The starting design is a nanobody of 122 residues, set against the pyocin activator protein PrtN from Acinetobacter. Every structure here, and every conclusion about binding, comes from computation rather than measurement.

Target sequence: MRNTSDIQLMLLEKYKHSPVILLETVLKDFFPHLNLSSAKKKAACQMLPFPVFKAEKSQKSPYLVNIFDLAKYLAKQSNLGTKDWENMNR

Starting nanobody: QVQLQESGGGLVQAGGSLRLSCAASGSTFSINGMGWYRQAPGKEREFVATIFDSGVTNYADSVKGRFTISRDNAKNTVYLQMNSLKPEDTAVYYCAVVTVIPGIIGGFEDYWGQGTQVTVSS

Co-folded model of the target and the binder:
């Protein structure tokens, strides 16, 4: 099982030690089937599986994602996938 | 599958308070975020507040300072404390969660409760 700390270190290395990244980048790398327009609608009502925020209160300001929050999502995704495999093979 | 049960709605005078509860059952380990949404007659459903597993909270501007979202992880229950209620807060309040789909990167889905009526009289 992977823990959040290990995934966070991997993400920091991937994103050149930036602790905050654009939602667009997260979508490209981890949600390629979700288009930006649909993702922005979900972001506006906090219906993505991780929290998002903006640097300023502007419609034009991009949504941002904290690396730690993304790491928590990825860790949960990985661990639940492992549990399903173990249950199927009992 | 996640099932949601809201409670705590009712009729209250302007300036009053209510506390909504939403209990989650089923595959609750897959829940990453829980929140409240509301829909007044003839209007689109709108975001009210969310809380994520990380403790991060978000509020609609119209309720900031008056509403507080909190979560009891042991009970898989989210609460909405609504203070200084206004007639404009009258709506059906829905509990919703966002879950992670196991084994599918980028997979997530949402589940909704049946709603609880909140009516604020002037």
């Amino acid at each position: 099982m992977r823990n959040t700390s290990d995934i966070q270190l991997m993400l920091l290395e991937k994103y050149k030690h930036s602790p905050v990244i654009l939602l667009e980048t997260v979508l490209k790398d981890f949600f390629p089937h979700l288009n930006l327009s649909s993702a922005k609608k979900k972001a506006a009502c906090q219906m993505l599986p991780f929290p998002v925020f903006k640097a300023e209160k502007s419609q034009k300001s991009p949504y941002l994602v904290n690396i730690f929050d993304l790491a928590k999502y990825l860790a949960k995704q990985s661990n639940l996938g492992t549990k399903d495999w173990e249950n199927m093979n009992r | 599958q996640v099932q949601l049960q809201e409670s705590g709605g009712g009729l209250v005078q302007a300036g009053g308070s209510l506390r909504l509860s939403c209990a989650a059952s089923g595959s609750t380990f897959s829940i990453n975020g829980m929140g409240w949404y509301r829909q007044a007659p003839g209007k689109e459903r709108e975001f009210v507040a969310t809380i994520f597993d990380s403790g991060v909270t978000n509020y609609a501007d119209s309720v900031k300072g008056r509403f507080t979202i909190s979560r009891d992880n042991a009970k898989n229950t989210v609460y909405l404390q609504m203070n200084s209620l206004k007639p404009e807060d009258t709506a059906v309040y829905y509990c919703a969660v966002v879950t992670v789909i196991p084994g599918i990167i980028g997979g997530f889905e949402d589940y909704w409760g049946q709603g609880t009526q909140v009516t604020v009289s002037s």

Residues are numbered sequentially along each chain, not by an antibody scheme. The nanobody's CDR3 lays F108 among target F31, L34, K42, L48 and P49, and makes backbone hydrogen bonds to target H33, Y73 and Q77. CDR2 covers target Q46, F50 and P51, and joins CDR1 in holding target K76. Framework residues Y37 and F47 rest against target C45 to M47.

Each variant swaps nanobody residues in the reference, the best design so far.

## Variant 1

S54 in CDR2 touches target K72, and V98 in CDR3 lies against target M47 and P49. Would you call S54→E/V98→W a gain or a loss for binding?

Prediction: Seemingly a large loss.

The nanobody no longer settles into a reliable pose. Tryptophan may be too big for the valine's space, though the glutamate could also be responsible.

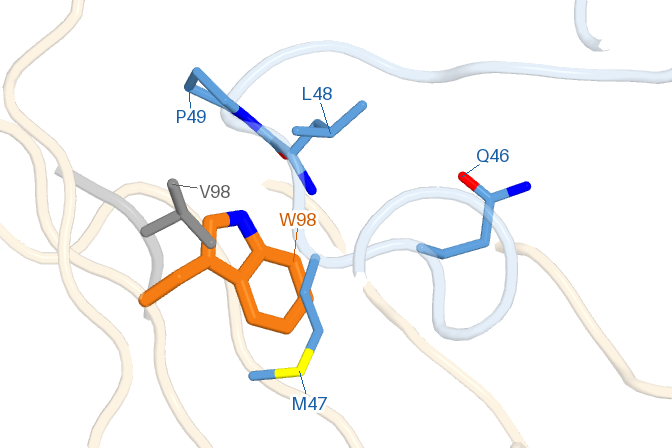
V98→W beside target M47 and P49, with the old side chain gray, the new one orange and target residues blue. In every panel, a dashed line is a polar contact in that particular model; the text goes by what most predictions agree on, which may be fewer bonds.

## Variant 2

D53 forms a salt bridge with target K76, while its neighbor S54 touches target K72. Does D53→W/S54→V impair binding?

Prediction: No; binding is left about the same, and the reference stays.

W53 lies against both lysines, V54 meets target P51 and K72, and a few contacts appear elsewhere. Lysine has a long hydrocarbon stem, so the added packing may offset the lost salt bridge.

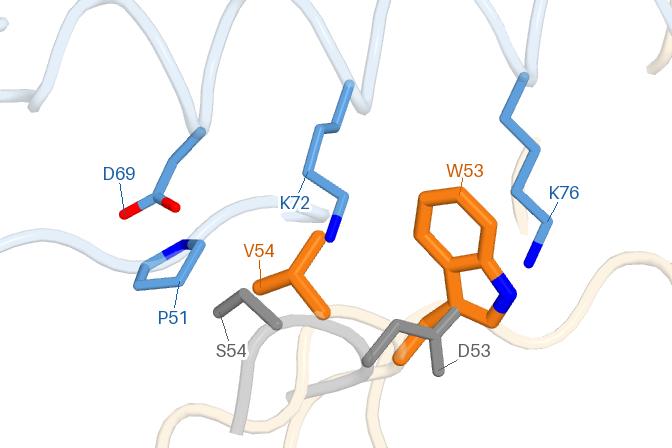
D53→W/S54→V with target P51, D69, K72 and K76.

## Variant 3

N32 in CDR1 hydrogen-bonds to target K76 and the backbone of target P49. F52 in CDR2 covers target F50 and P51. How would binding shift with N32→E/F52→L?

Prediction: It would likely weaken.

No dependable pose emerges. Glutamate cannot donate a hydrogen bond as asparagine does, and leucine offers less surface than phenylalanine, so either could contribute.

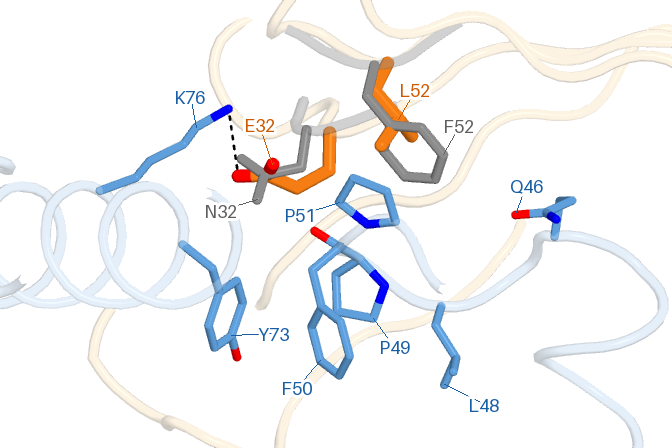
N32→E/F52→L with target P49, F50, P51 and K76.

## Variant 4

The backbone of G106 hydrogen-bonds to target H33 and Y73, and F108 sits in the largely hydrophobic patch around target F31, L34 and L48. Would G106→A/F108→Y be a gain or a loss?

Prediction: A loss.

The binding pose becomes uncertain. A methyl group may strain the loop, or a hydroxyl may suit the oily patch poorly; this pair cannot tell us which.

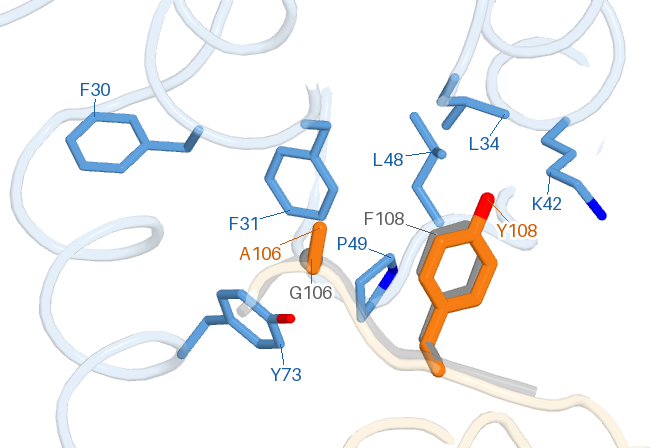
G106→A/F108→Y with target F31, L34, L48 and Y73.

## Variant 5

I104 bonds to target Q77 through its backbone, and F108 fills the patch we just met. Is it correct to say that I104→W/F108→G outperforms the reference?

Prediction: Incorrect; it underperforms by a wide margin.

There is no trustworthy pose to inspect. Removing the phenyl ring plausibly empties the patch, although the bulky tryptophan may share the blame.

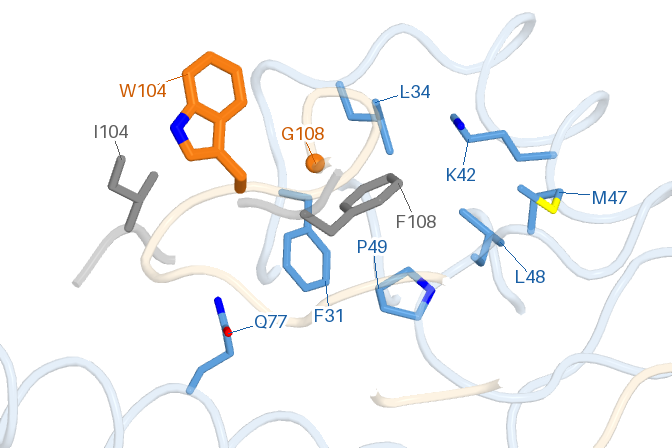
I104→W/F108→G with target F31, L34, L48 and Q77.

## Variant 6

D110, late in CDR3, rests on target M47. In your view, is D110→E a gain or a loss for binding?

Prediction: Seemingly a gain, so it becomes the reference.

E110 still rests on M47, and nanobody V100 loses touch with target L80. Glutamate carries the same charge a little farther, which may help, but these contacts do not explain the gain.

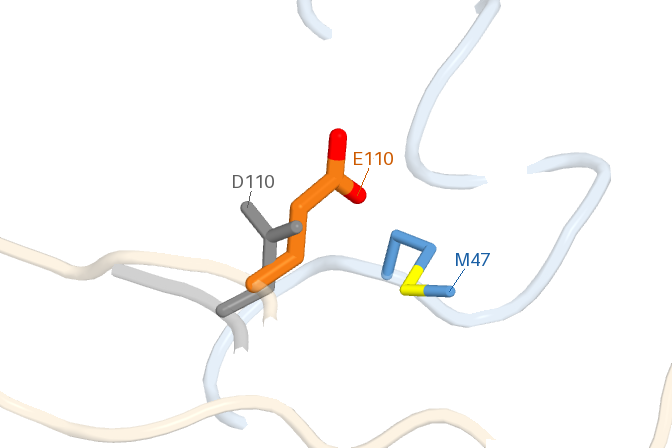
D110→E beside target M47.

## Variant 7

Return to F52, which covers target F50 and P51. Does F52→L on its own impair binding?

Prediction: Yes, binding is impaired.

Leucine reaches the same two residues, while nanobody S54 slips off target K72. A flat aromatic ring probably fits the phenylalanine and proline better than a branched chain does. This swap could also account for some of the loss in variant 3.

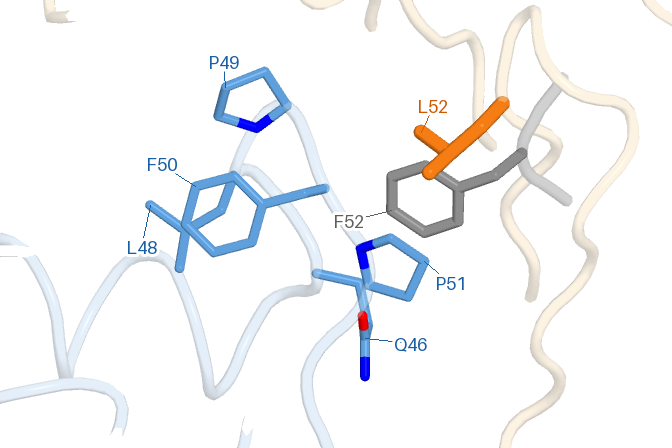
F52→L against target F50 and P51.

## Variant 8

S30 in CDR1 only grazes target K76. How would binding shift if the nanobody took on S30→A?

Prediction: It would likely weaken.

Alanine brushes target K76 and L80, and nanobody F108 loses contact with target L48. The hydroxyl may help shape CDR1, but such faint contacts leave the cause unclear.

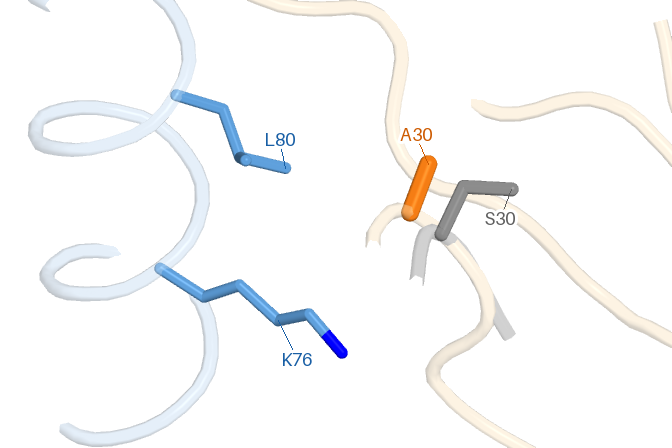
S30→A near target K76 and L80.

## Variant 9

In the present reference, G106 makes a backbone hydrogen bond to target Y73. Would G106→A alone be a gain or a loss?

Prediction: A loss.

Alanine touches target F31, but the bond to Y73 is gone. Glycine allows backbone angles and close approaches that other residues resist, and this loop probably depends on that freedom.

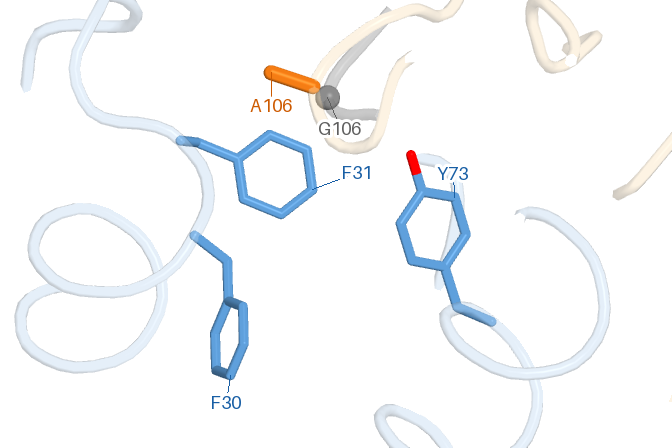
G106→A with target F30, F31 and Y73.

## Variant 10

Next to G106 and its bond to target Y73, G107 makes only glancing contact with target Y73 and Q77. Is it correct that G106→F/G107→I outperforms the reference?

Prediction: Incorrect; it underperforms.

F106 packs against target F30 and F31 and bonds through its backbone to target H33, which I107 just skims. Nanobody I105 gains contact with target Q77, but the backbone bonds from position 106 to Y73 and from I104 to Q77 disappear. The new packing apparently does not repay a rearranged loop.

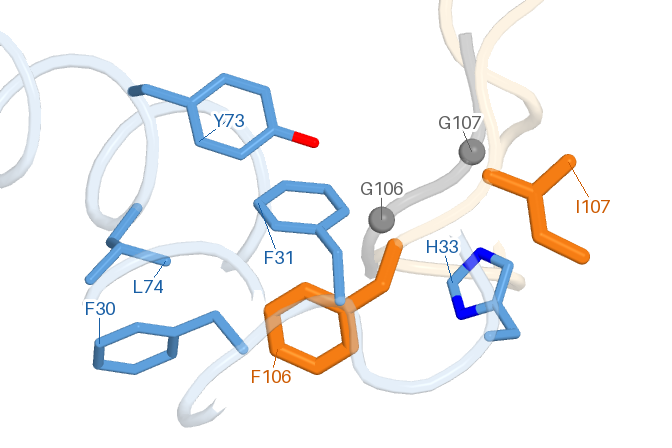
G106→F/G107→I with target F30, F31, H33 and Y73.

## Variant 11

F29 in CDR1 leans on target L80 and makes a backbone hydrogen bond to target K76. I101 in CDR3 makes one to target Q77. Would you call F29→D/I101→L a gain or a loss?

Prediction: Seemingly a gain, and both swaps are carried forward.

D29 trades the old contacts for a salt bridge with target K83, while L101 keeps the bond to Q77. Nanobody V100 adds contacts with target K76 and L80, and I105 with target P32. The charge pairing is a plausible reason, but the leucine may also reseat CDR3.

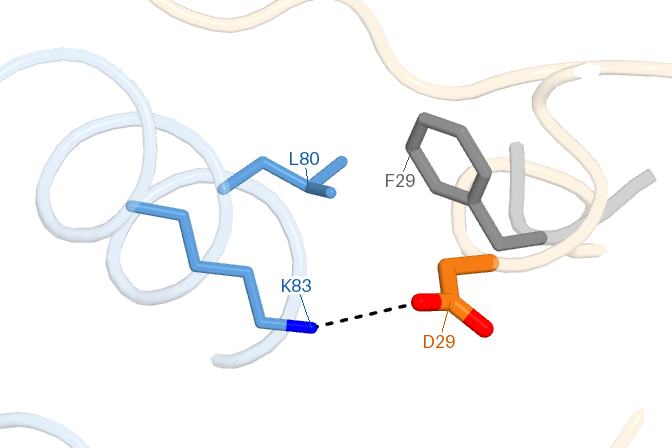
F29→D with target L80 and K83.

## Variant 12

N58 in CDR2 packs against target Q46 and hydrogen-bonds to it. P102 in CDR3 sits on target L80 and G81. Does N58→T/P102→N impair binding?

Prediction: Yes, severely.

T58 touches Q46 without the bond. N102 stays on L80 and gains hydrogen bonds to target D84 and the backbone of G81, yet nanobody N32 loses its bond to target K76, and G107 its bond to target Y73. Proline's rigidity may have been organizing CDR3, though the swaps cannot be separated.

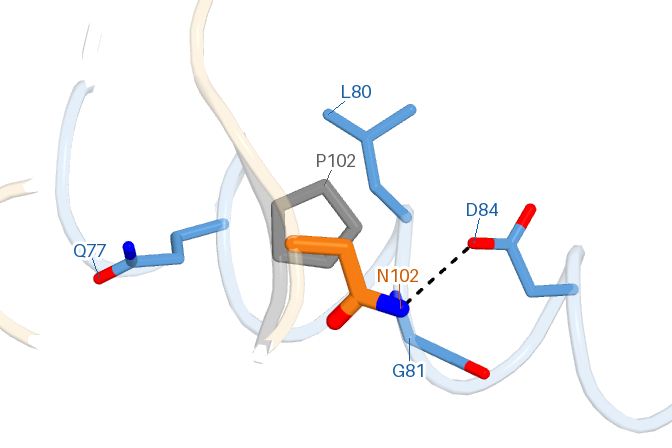
P102→N with target Q77, L80, G81 and D84.

## Variant 13

V98 lies against target M47 and P49, and G106 now bonds backbone to backbone with target F30. How would binding shift with V98→Y/G106→M?

Prediction: It would likely weaken a great deal.

No convincing pose remains. Both swaps add bulk where it has accompanied losses before, so crowding at either site is a reasonable guess.

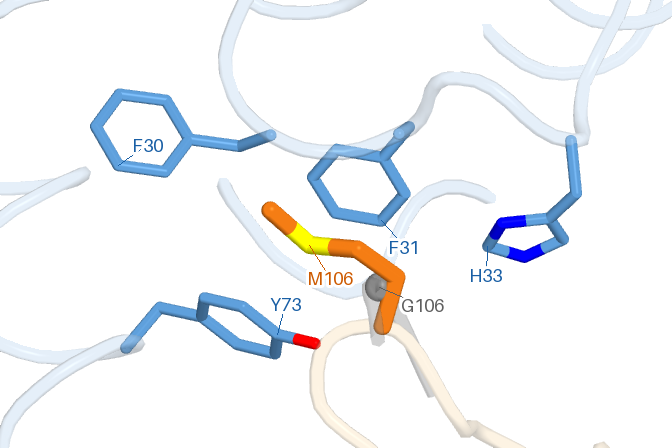
G106→M with target F30, F31, H33 and Y73.

## Variant 14

T57 in CDR2 has no lasting contact with the target, and I105 in CDR3 touches target P32. Would T57→I/I105→P be a gain or a loss?

Prediction: A gain, giving us a new reference.

I57 still makes no steady contact, and P105 stays on P32. Nanobody S54 gains a hydrogen bond to target D69, while N58 loses its bond to target Q46. Proline may stiffen CDR3 in a useful shape, or isoleucine may adjust CDR2 indirectly; the contacts do not decide it.

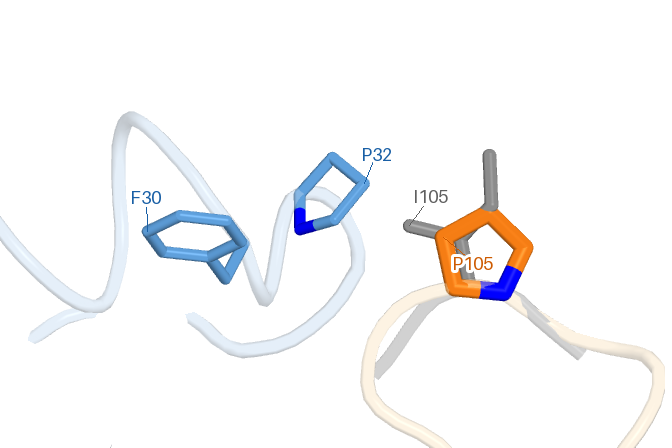
I105→P with target F30 and P32.

## Variant 15

N32 touches target K76 and hydrogen-bonds to it and to the backbone of target P49. S54 bonds to target D69 and touches target K72. Is it correct that N32→A/S54→T outperforms the reference?

Prediction: Correct; it does, and it takes over as the reference.

A32 gives up both bonds and simply packs against P49. T54 keeps the bond to D69 and packs on target F68, D69 and K72. Nanobody D53 also reaches K72, and N58 regains its bond to target Q46. Threonine's added methyl may improve the fit, though alanine could matter as much. The asparagine's bonds seem dispensable here.

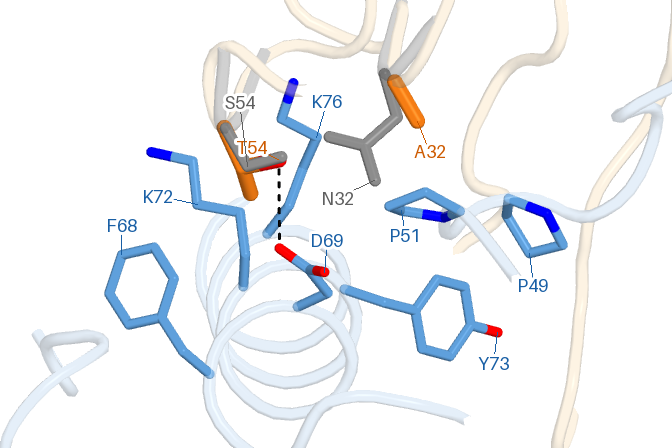
N32→A/S54→T with target P49, F68, D69, K72 and K76.

## Variant 16

V100 in CDR3 nestles against Y73, K76, Q77 and L80 on a target helix. In your view, is V100→I a gain or a loss?

Prediction: Seemingly a loss, so valine stays.

Isoleucine touches the same residues, but nanobody L101 loses its bond to Q77, P102 leaves target G81, and T54 leaves target F68. One extra carbon probably nudges the nanobody away from the helix.

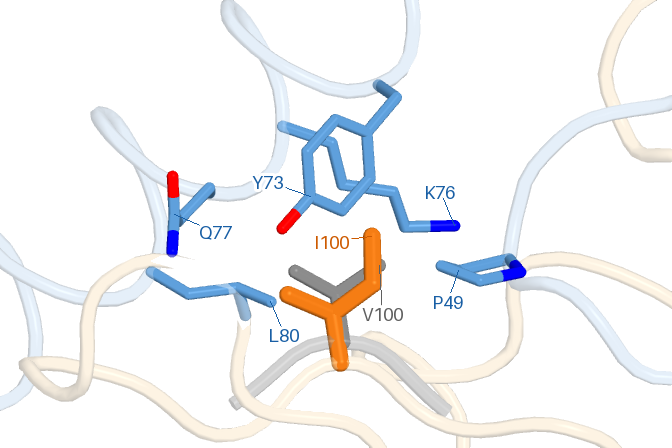
V100→I against target Y73, K76, Q77 and L80.

## What the target favors

The best design overall is variant 15, which carries F29→D/N32→A/S54→T/T57→I/I101→L/I105→P/D110→E. It is predicted to bind far better than the start, with a confidently modelled interface.

Final nanobody: QVQLQESGGGLVQAGGSLRLSCAASGSTDSIAGMGWYRQAPGKEREFVATIFDTGVINYADSVKGRFTISRDNAKNTVYLQMNSLKPEDTAVYYCAVVTVLPGIPGGFEEYWGQGTQVTVSS

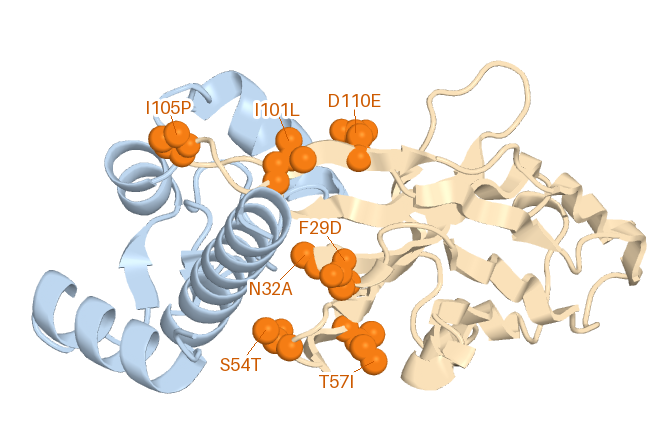
The whole final complex, with the target pale blue, the nanobody pale orange and the side chains that differ from the start as orange spheres.

The predictions favor a hydrophobic center fitted closely for size. On the nanobody, keep the aromatic F52 over target F50 and P51, and the compact V100 against the target helix around Y73 and Q77. F108 in the patch around target F31 and L34, and V98 on target M47 and P49, also look worth keeping, though each was changed only in pairs.

CDR3 holds target F30, Y73 and Q77 through its backbone, so its shape appears to matter. The models favor glycine at 106, and the best design retains G107 and has prolines at 102 and 105.

Around this center, acidic nanobody residues meet target lysines: D29 with K83, D53 with K76, D61 with K57 and, in the final model, E110 with K42. The bridge from D53 may be replaceable by packing. Small polar side chains complete the fit, with T54 bonding to target D69 and N58 to target Q46, and the predictions prefer serine to alanine at 30.

Avoid a side chain at 106, extra bulk at 100 and probably 98, and a smaller residue in place of either interface phenylalanine at 52 or 108. New contacts that displace the backbone bonds of CDR3 are expected to cost more than they add.